# Substitutions in a minibinder against Major surface protein 3

The site on Major surface protein 3 from Burkholderiaceae posed a mixed chemical problem. Its helices presented leucine, isoleucine and methionine side chains among small and polar residues, while aspartates and glutamates lay along the helices and in a neighbouring loop. A binder had to cover nonpolar surface while leaving those charges with water or a suitable partner.

Target sequence, possibly one domain of the protein: MNTDSRKPSESESREAPAVEQMSDALAHIDRAVEAESIAAGAARGLIYSIIETLGALVGDPDLPEHARSGYQGLLETAREIRARVEDGR

Starting sequence of the 74-residue helical binder: SVRAFARAYLNFLLIMAGFEPTPENYRNAFRFLRRARRDPRLREKYRPRIRAFFEAAGPLSPEARREIEDFLAA

All structures and binding effects described here were computed, and none was measured. Each design was compared with the parent sequence, meaning the best design up to that point. Residues belong to the binder unless identified as the target's.

Design 1. Asn25 to His, Lys45 to Ala and Ala56 to Arg together gave a predicted loss. In the parent sequence, Asn25 in helix 2 hydrogen-bonded to target Gln21, while Lys45 and Ala56 in helix 3 only grazed target Glu52 and Ala42, respectively. The variant could not be placed reliably on the target, and the loss could not be assigned to any one substitution.

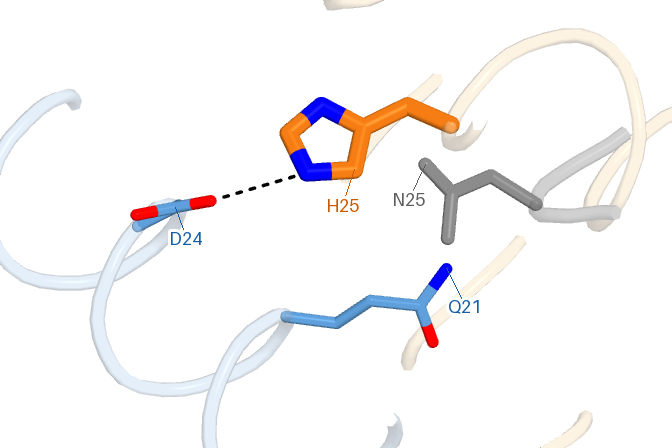
Asn25 to His near target Gln21 and Asp24, with the old side chain gray, the new one orange and target residues blue. These views use one predicted model apiece and draw its polar contacts as dashes; some don't hold up in repeat predictions, and the text doesn't count them.

Design 2. Asn25 to Gln was predicted to be tolerated, with essentially no change. The longer amide gave up the hydrogen bond and only brushed target Gln21, while Arg3 picked up a contact with target Asp62. This suggested that the hydrogen bond was dispensable. The parent sequence kept Asn25.

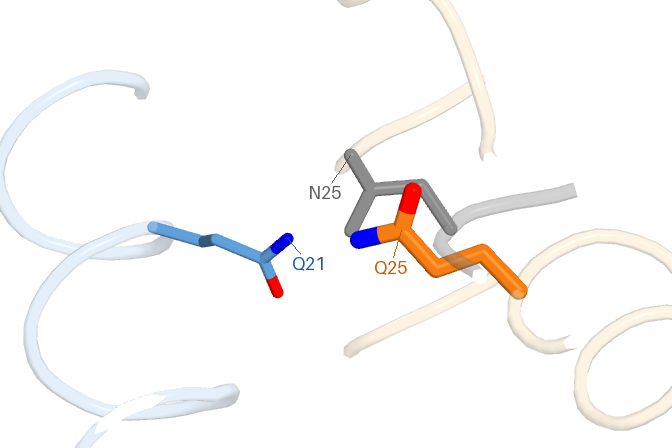
Asn25 to Gln beside target Gln21.

Design 3. Ala6 to Glu, Leu10 to Pro and Leu13 to Ala made a poorer predicted binder. All three sat in helix 1, where Ala6 had rested on target Leu57, Leu10 on target Met22, Ile50 and Thr53, and Leu13 on target Leu46, Ser49 and Ile50. No dependable complex emerged. Proline may have disrupted the helix, alanine removed nonpolar surface, or glutamate brought charge against a leucine.

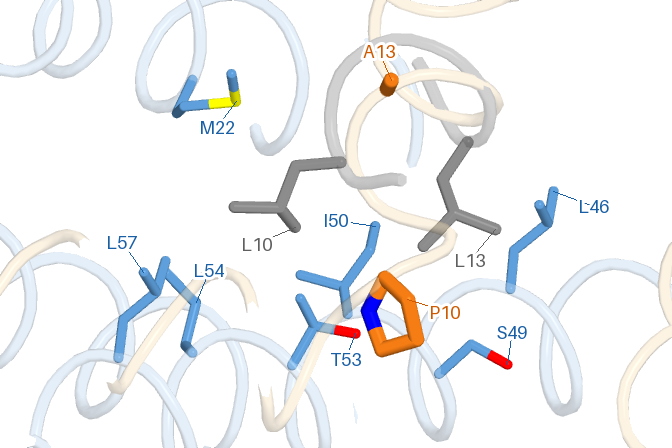
Leu10 to Pro and Leu13 to Ala, overlaid on the parent pose, with target Met22, Leu46, Ile50 and Thr53.

Design 4. Arg7 to Tyr, Tyr9 to Ala and Leu10 to Tyr were predicted to be damaging as a set. In helix 1, Arg7 had formed a salt bridge with target Glu15, and Tyr9 had lain against target Ser49 and Thr53, hydrogen-bonding to the serine. The variant's placement was uncertain. Losing those polar contacts or crowding the Leu10 site with a ring could each have contributed.

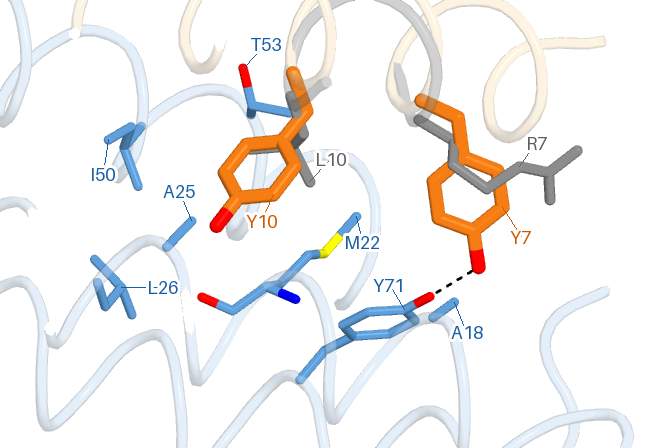
Leu10 to Tyr and Arg7 to Tyr with target Met22, Ile50, Thr53 and Tyr71.

Design 5. Gly18 to Gln alone produced a predicted loss. This residue, in the loop after helix 1, had made only glancing contact with target His28, and the variant had no well-defined binding mode. The contacts did not explain the result. Glycine can adopt backbone angles unfavorable for other residues, and the turn may have needed them.

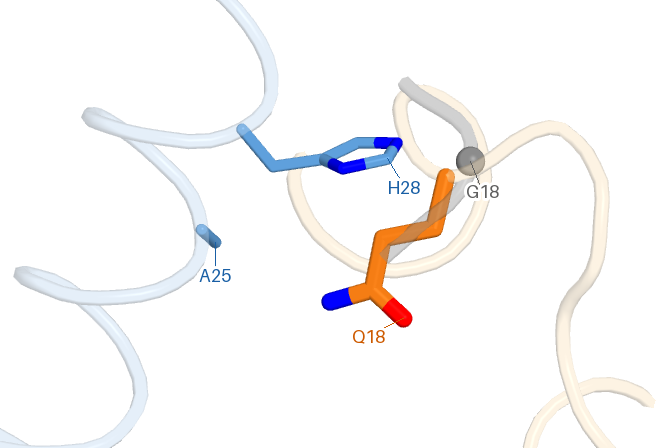
Gly18 to Gln near target Ala25 and His28.

Design 6. Arg3 to Lys, Leu13 to His and Leu14 to Phe, all in helix 1, yielded a poorer predicted binder. Arg3 had formed salt bridges with target Glu15 and Asp60, Leu13 had covered target Leu46 and Ile50, and Leu14 had met target Met22 and Ala25. No trustworthy arrangement was found. Lysine preserved the charge, so the polar histidine or bulkier phenylalanine seemed likelier causes, though neither was isolated.

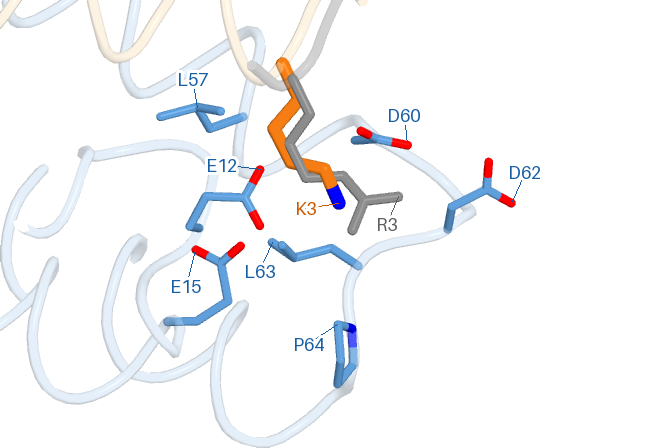
Arg3 to Lys with target Glu15, Leu57, Asp60 and Leu63.

Design 7. Arg3 to Leu and Phe53 to Trp brought a large predicted gain. Leu3 surrendered the salt bridges but stayed against target Leu57 and Leu63 and also lay along target Asp60 and Asp62. In helix 3, Phe53 had covered target Gly45 and Leu46, and Trp53 extended that coverage to target Ala42 and Ser49. These mostly small residues plausibly offered a shallow surface suited to a broad indole ring. Elsewhere, Arg7 reached target Ala16, Leu10 exchanged target Ile50 for target Pro17 and Leu54, and Leu13 left target Leu46. Neither substitution could take sole credit, and both entered the parent sequence.

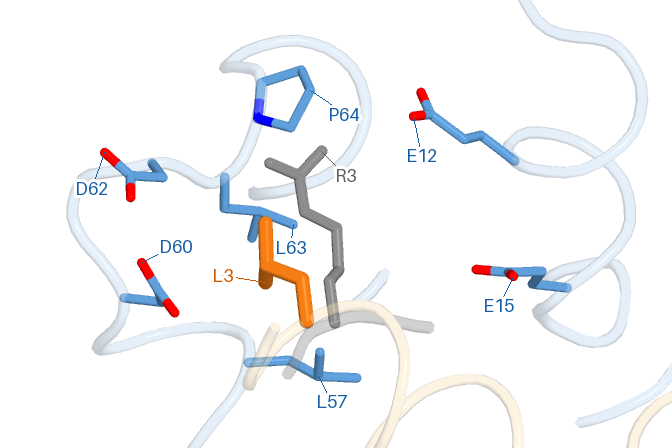
Arg3 to Leu with target Leu57, Asp60, Asp62 and Leu63.

Design 8. Leu3 to Arg, Arg7 to Gly and Phe19 to Glu were predicted to be severely damaging. The first reversed part of the preceding change. Arg7 had lain against target Glu15, Ala16 and Leu57, and the loop residue Phe19 against target Asp24, Ala25 and His28. With no reliable complex to inspect, possible causes included a helix loosened by glycine and repulsion between Glu19 and target Asp24.

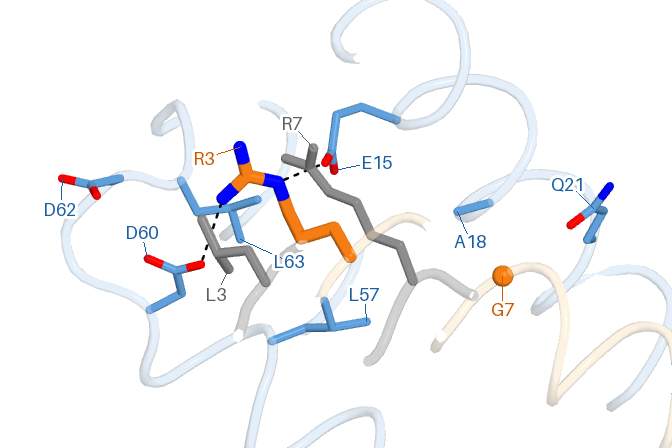
Leu3 to Arg and Arg7 to Gly with target Glu15, Leu57, Asp60 and Leu63.

Design 9. Ala17 to Ile caused a large predicted loss. At the end of helix 1, Ala17 had nestled against target Ile29 and made a backbone hydrogen bond to target His28. The variant found no settled position. The close approach at this site probably left too little room for a larger, branched side chain.

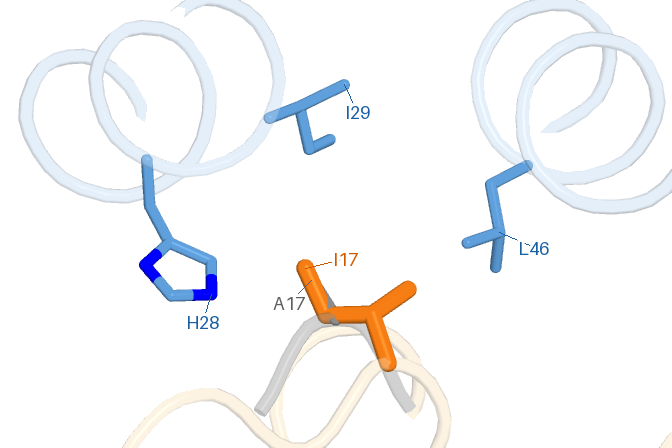
Ala17 to Ile among target His28, Ile29 and Leu46.

Design 10. Ala6 to Asn made a much poorer predicted binder. Asn6 still touched target Leu57, but Arg7 lost target Ala16, Leu10 lost target Pro17, and Asn11 lost its hydrogen bond to the backbone of target Glu15. A new contact between Ala56 and target Ala42 did not compensate. A short polar amide may have sat badly against leucine and shifted helix 1 away from the target's loop.

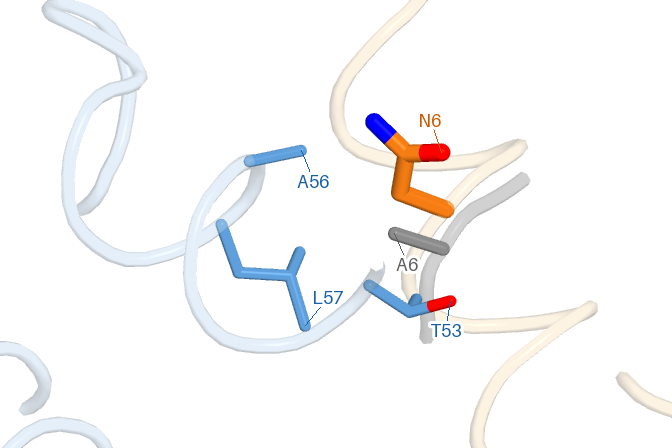
Ala6 to Asn with target Thr53, Ala56 and Leu57.

Design 11. Arg31 to Leu with Trp53 to Tyr was predicted to be strongly damaging. Arg31 in helix 2 had only skimmed target Glu15, whereas Trp53 had spanned target Ala42, Gly45, Leu46 and Ser49. The binding mode became uncertain. The smaller ring was the more obvious suspect, although removing a positive charge near an acidic residue could also have mattered.

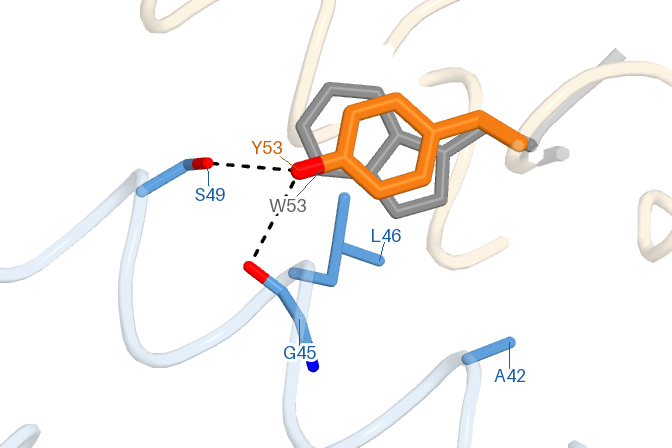
Trp53 to Tyr with target Ala42, Gly45, Leu46 and Ser49.

Design 12. Arg7 to Leu, Ala17 to Ser and Phe19 to Tyr were together predicted to be advantageous. Leu7 retained the contacts with target Ala16 and Leu57, and it removed a charge that in the starting design had sat close to target Arg14. Ser17 remained small and stayed against target Ile29. Tyr19 kept a ring on target Asp24 and Ala25, touching target Gln21 in place of target His28 in this model. Each was a plausible fit, but their contributions were not separated. All three were carried into the parent sequence.

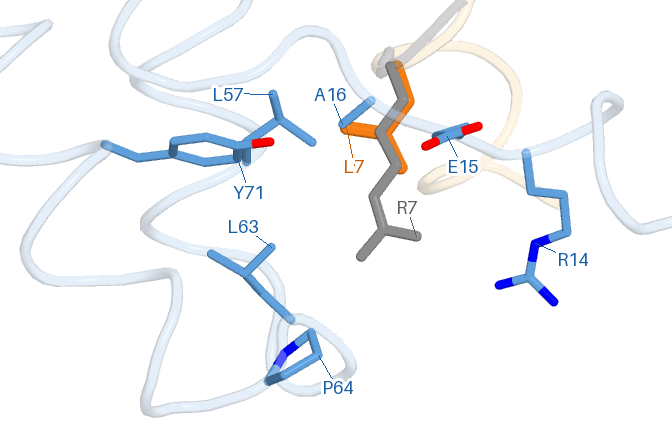
Arg7 to Leu with target Arg14, Glu15, Ala16 and Leu57.

Design 13. Leu10 to Ser and Ser17 to Lys led to a large predicted loss. Leu10 had been seated among target Pro17, Thr53, Leu54 and Leu57, and Ser17 against target Ile29. No credible complex was obtained. Serine probably left the nonpolar pocket underfilled, while lysine may have been too large for position 17, as isoleucine had seemed to be.

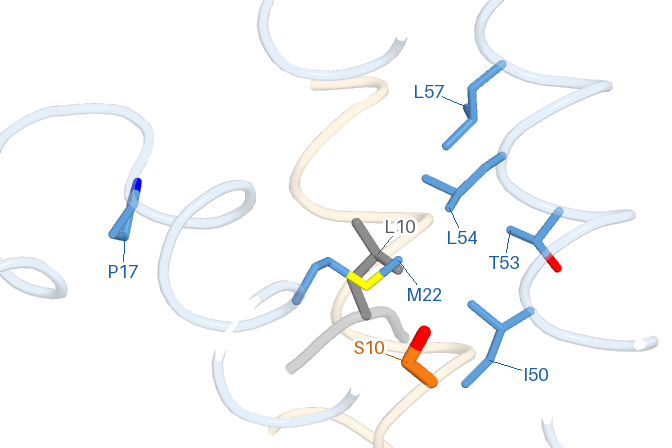
Leu10 to Ser among target Pro17, Thr53, Leu54 and Leu57.

Design 14. With Tyr19 to Met, Asn28 to Arg and Arg49 to Ser, the design was a far poorer predicted binder. Tyr19 had covered target Gln21, Asp24 and Ala25, Asn28 in helix 2 had lightly touched target Arg14 and Glu15, and Arg49 in helix 3 had hydrogen-bonded to target Ser49. The variant's position was unresolved, leaving the missing ring, the shortened hydrogen-bond donor and a new charge near target Arg14 as possible causes.

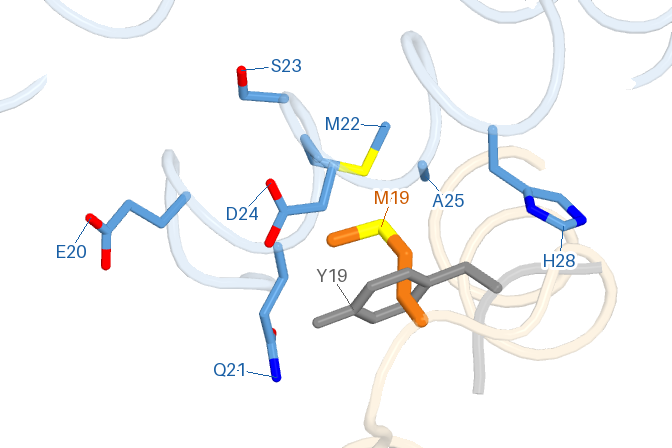
Tyr19 to Met, overlaid on the parent pose, with target Gln21, Asp24, Ala25 and His28.

Design 15. Tyr19 to Glu, Asn28 to Asp and Glu67 to Ala were predicted to be highly damaging. Glu67 in helix 4 had no persistent target contact. The other substitutions put carboxylates at positions that had faced target Asp24 and Glu15. Charge repulsion and loss of the ring were reasonable inferences, but no dependable structure was available to check them.

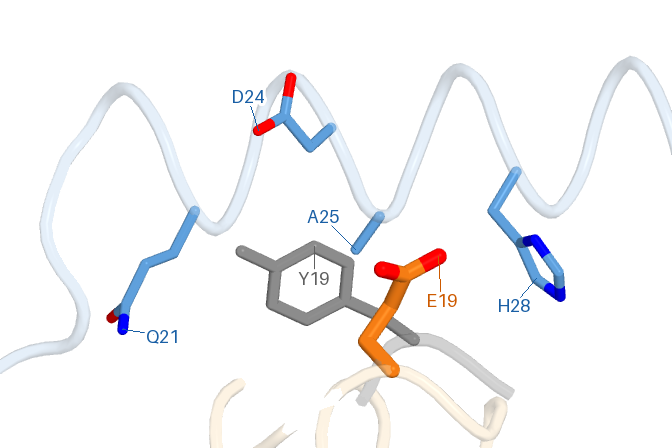
Tyr19 to Glu, superimposed on the parent pose, with target Gln21, Asp24, Ala25 and His28.

Design 16. Leu7 to Met, Arg31 to Gln and Arg49 to Tyr resulted in a large predicted loss. Leu7 had contacted target Ala16 and Leu57, Arg49 had hydrogen-bonded to target Ser49, and Arg31 had lacked a steady partner. The variant could not be positioned with confidence. Removing two positive charges may have weakened attraction to this acidic target, but the contacts singled out no cause.

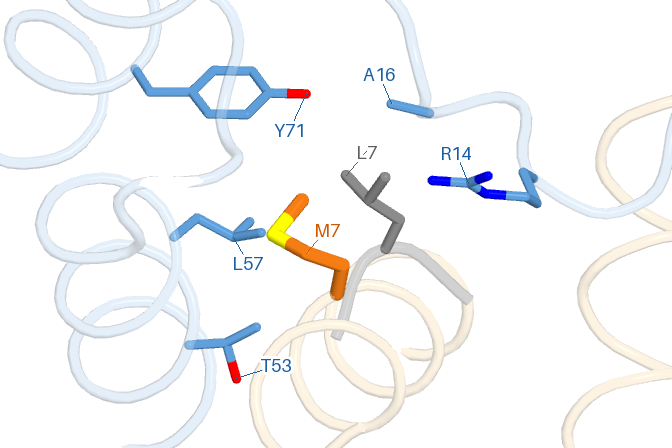
Leu7 to Met, overlaid on the parent pose, with target Arg14, Ala16, Leu57 and Tyr71.

Design 17. Ala6 to Arg gave a better predicted binder. Arg6 kept the contact with target Leu57 and added target Ala56. Elsewhere, Met16 gained target Leu46 and Leu10 lost target Leu57. Unlike asparagine, arginine could probably lay a hydrocarbon stem on this patch while holding its polar end clear. Its charge may also have suited the acidic surroundings better than the glutamate in design 3, although no salt bridge appeared. The substitution was kept.

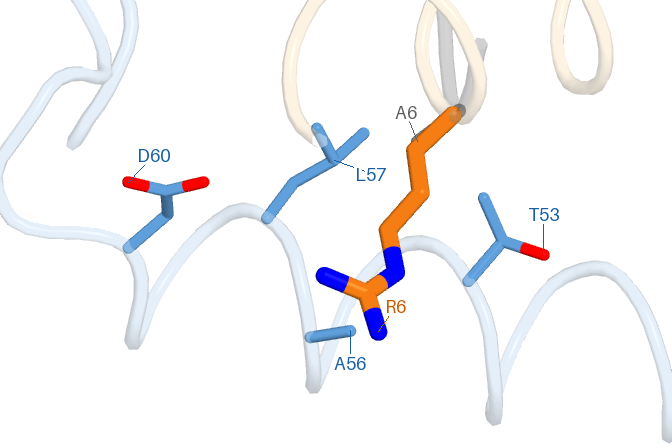
Ala6 to Arg with target Thr53, Ala56, Leu57 and Asp60.

Design 17 was the best overall and a much better predicted binder than the start, with a confidently modelled interface. It carried Arg3 to Leu, Ala6 to Arg, Arg7 to Leu, Ala17 to Ser, Phe19 to Tyr and Phe53 to Trp.

Final sequence: SVLAFRLAYLNFLLIMSGYEPTPENYRNAFRFLRRARRDPRLREKYRPRIRAWFEAAGPLSPEARREIEDFLAA

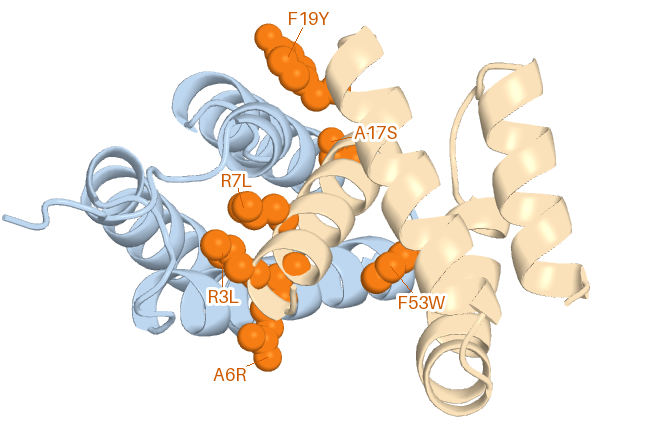
The final complex, with the target pale blue, the binder pale orange and side chains that differ from the start as orange spheres.

The predictions favored a largely nonpolar face on helix 1 as the core of the interface. Leu3 met the target loop around Leu63, Leu7 met target Ala16 and Leu57, and Leu10 sat among target Pro17, Met22, Thr53, Leu54 and Tyr71. Tyr9, Leu13, Leu14 and Met16 continued that face. Position 6 did best with the long side chain of arginine, position 17 with a small residue such as alanine or serine, and position 18 with glycine.

Beyond that helix, the favored designs placed tryptophan at position 53 over target Gly45 and an aromatic ring at position 19, where the final tyrosine hydrogen-bonded to target Asp24. Polar contacts completed the final model, with Asn11 and Arg31 engaging target Glu15 and Arg49 engaging target Ser49, while position 25 accepted either amide. Single substitutions argued against asparagine at position 6, isoleucine at 17 and glutamine at 18. Combined substitutions argued, less directly, against replacing the central leucines with polar or bulky residues, putting proline or glycine within helix 1, and setting acidic side chains opposite the target's carboxylates.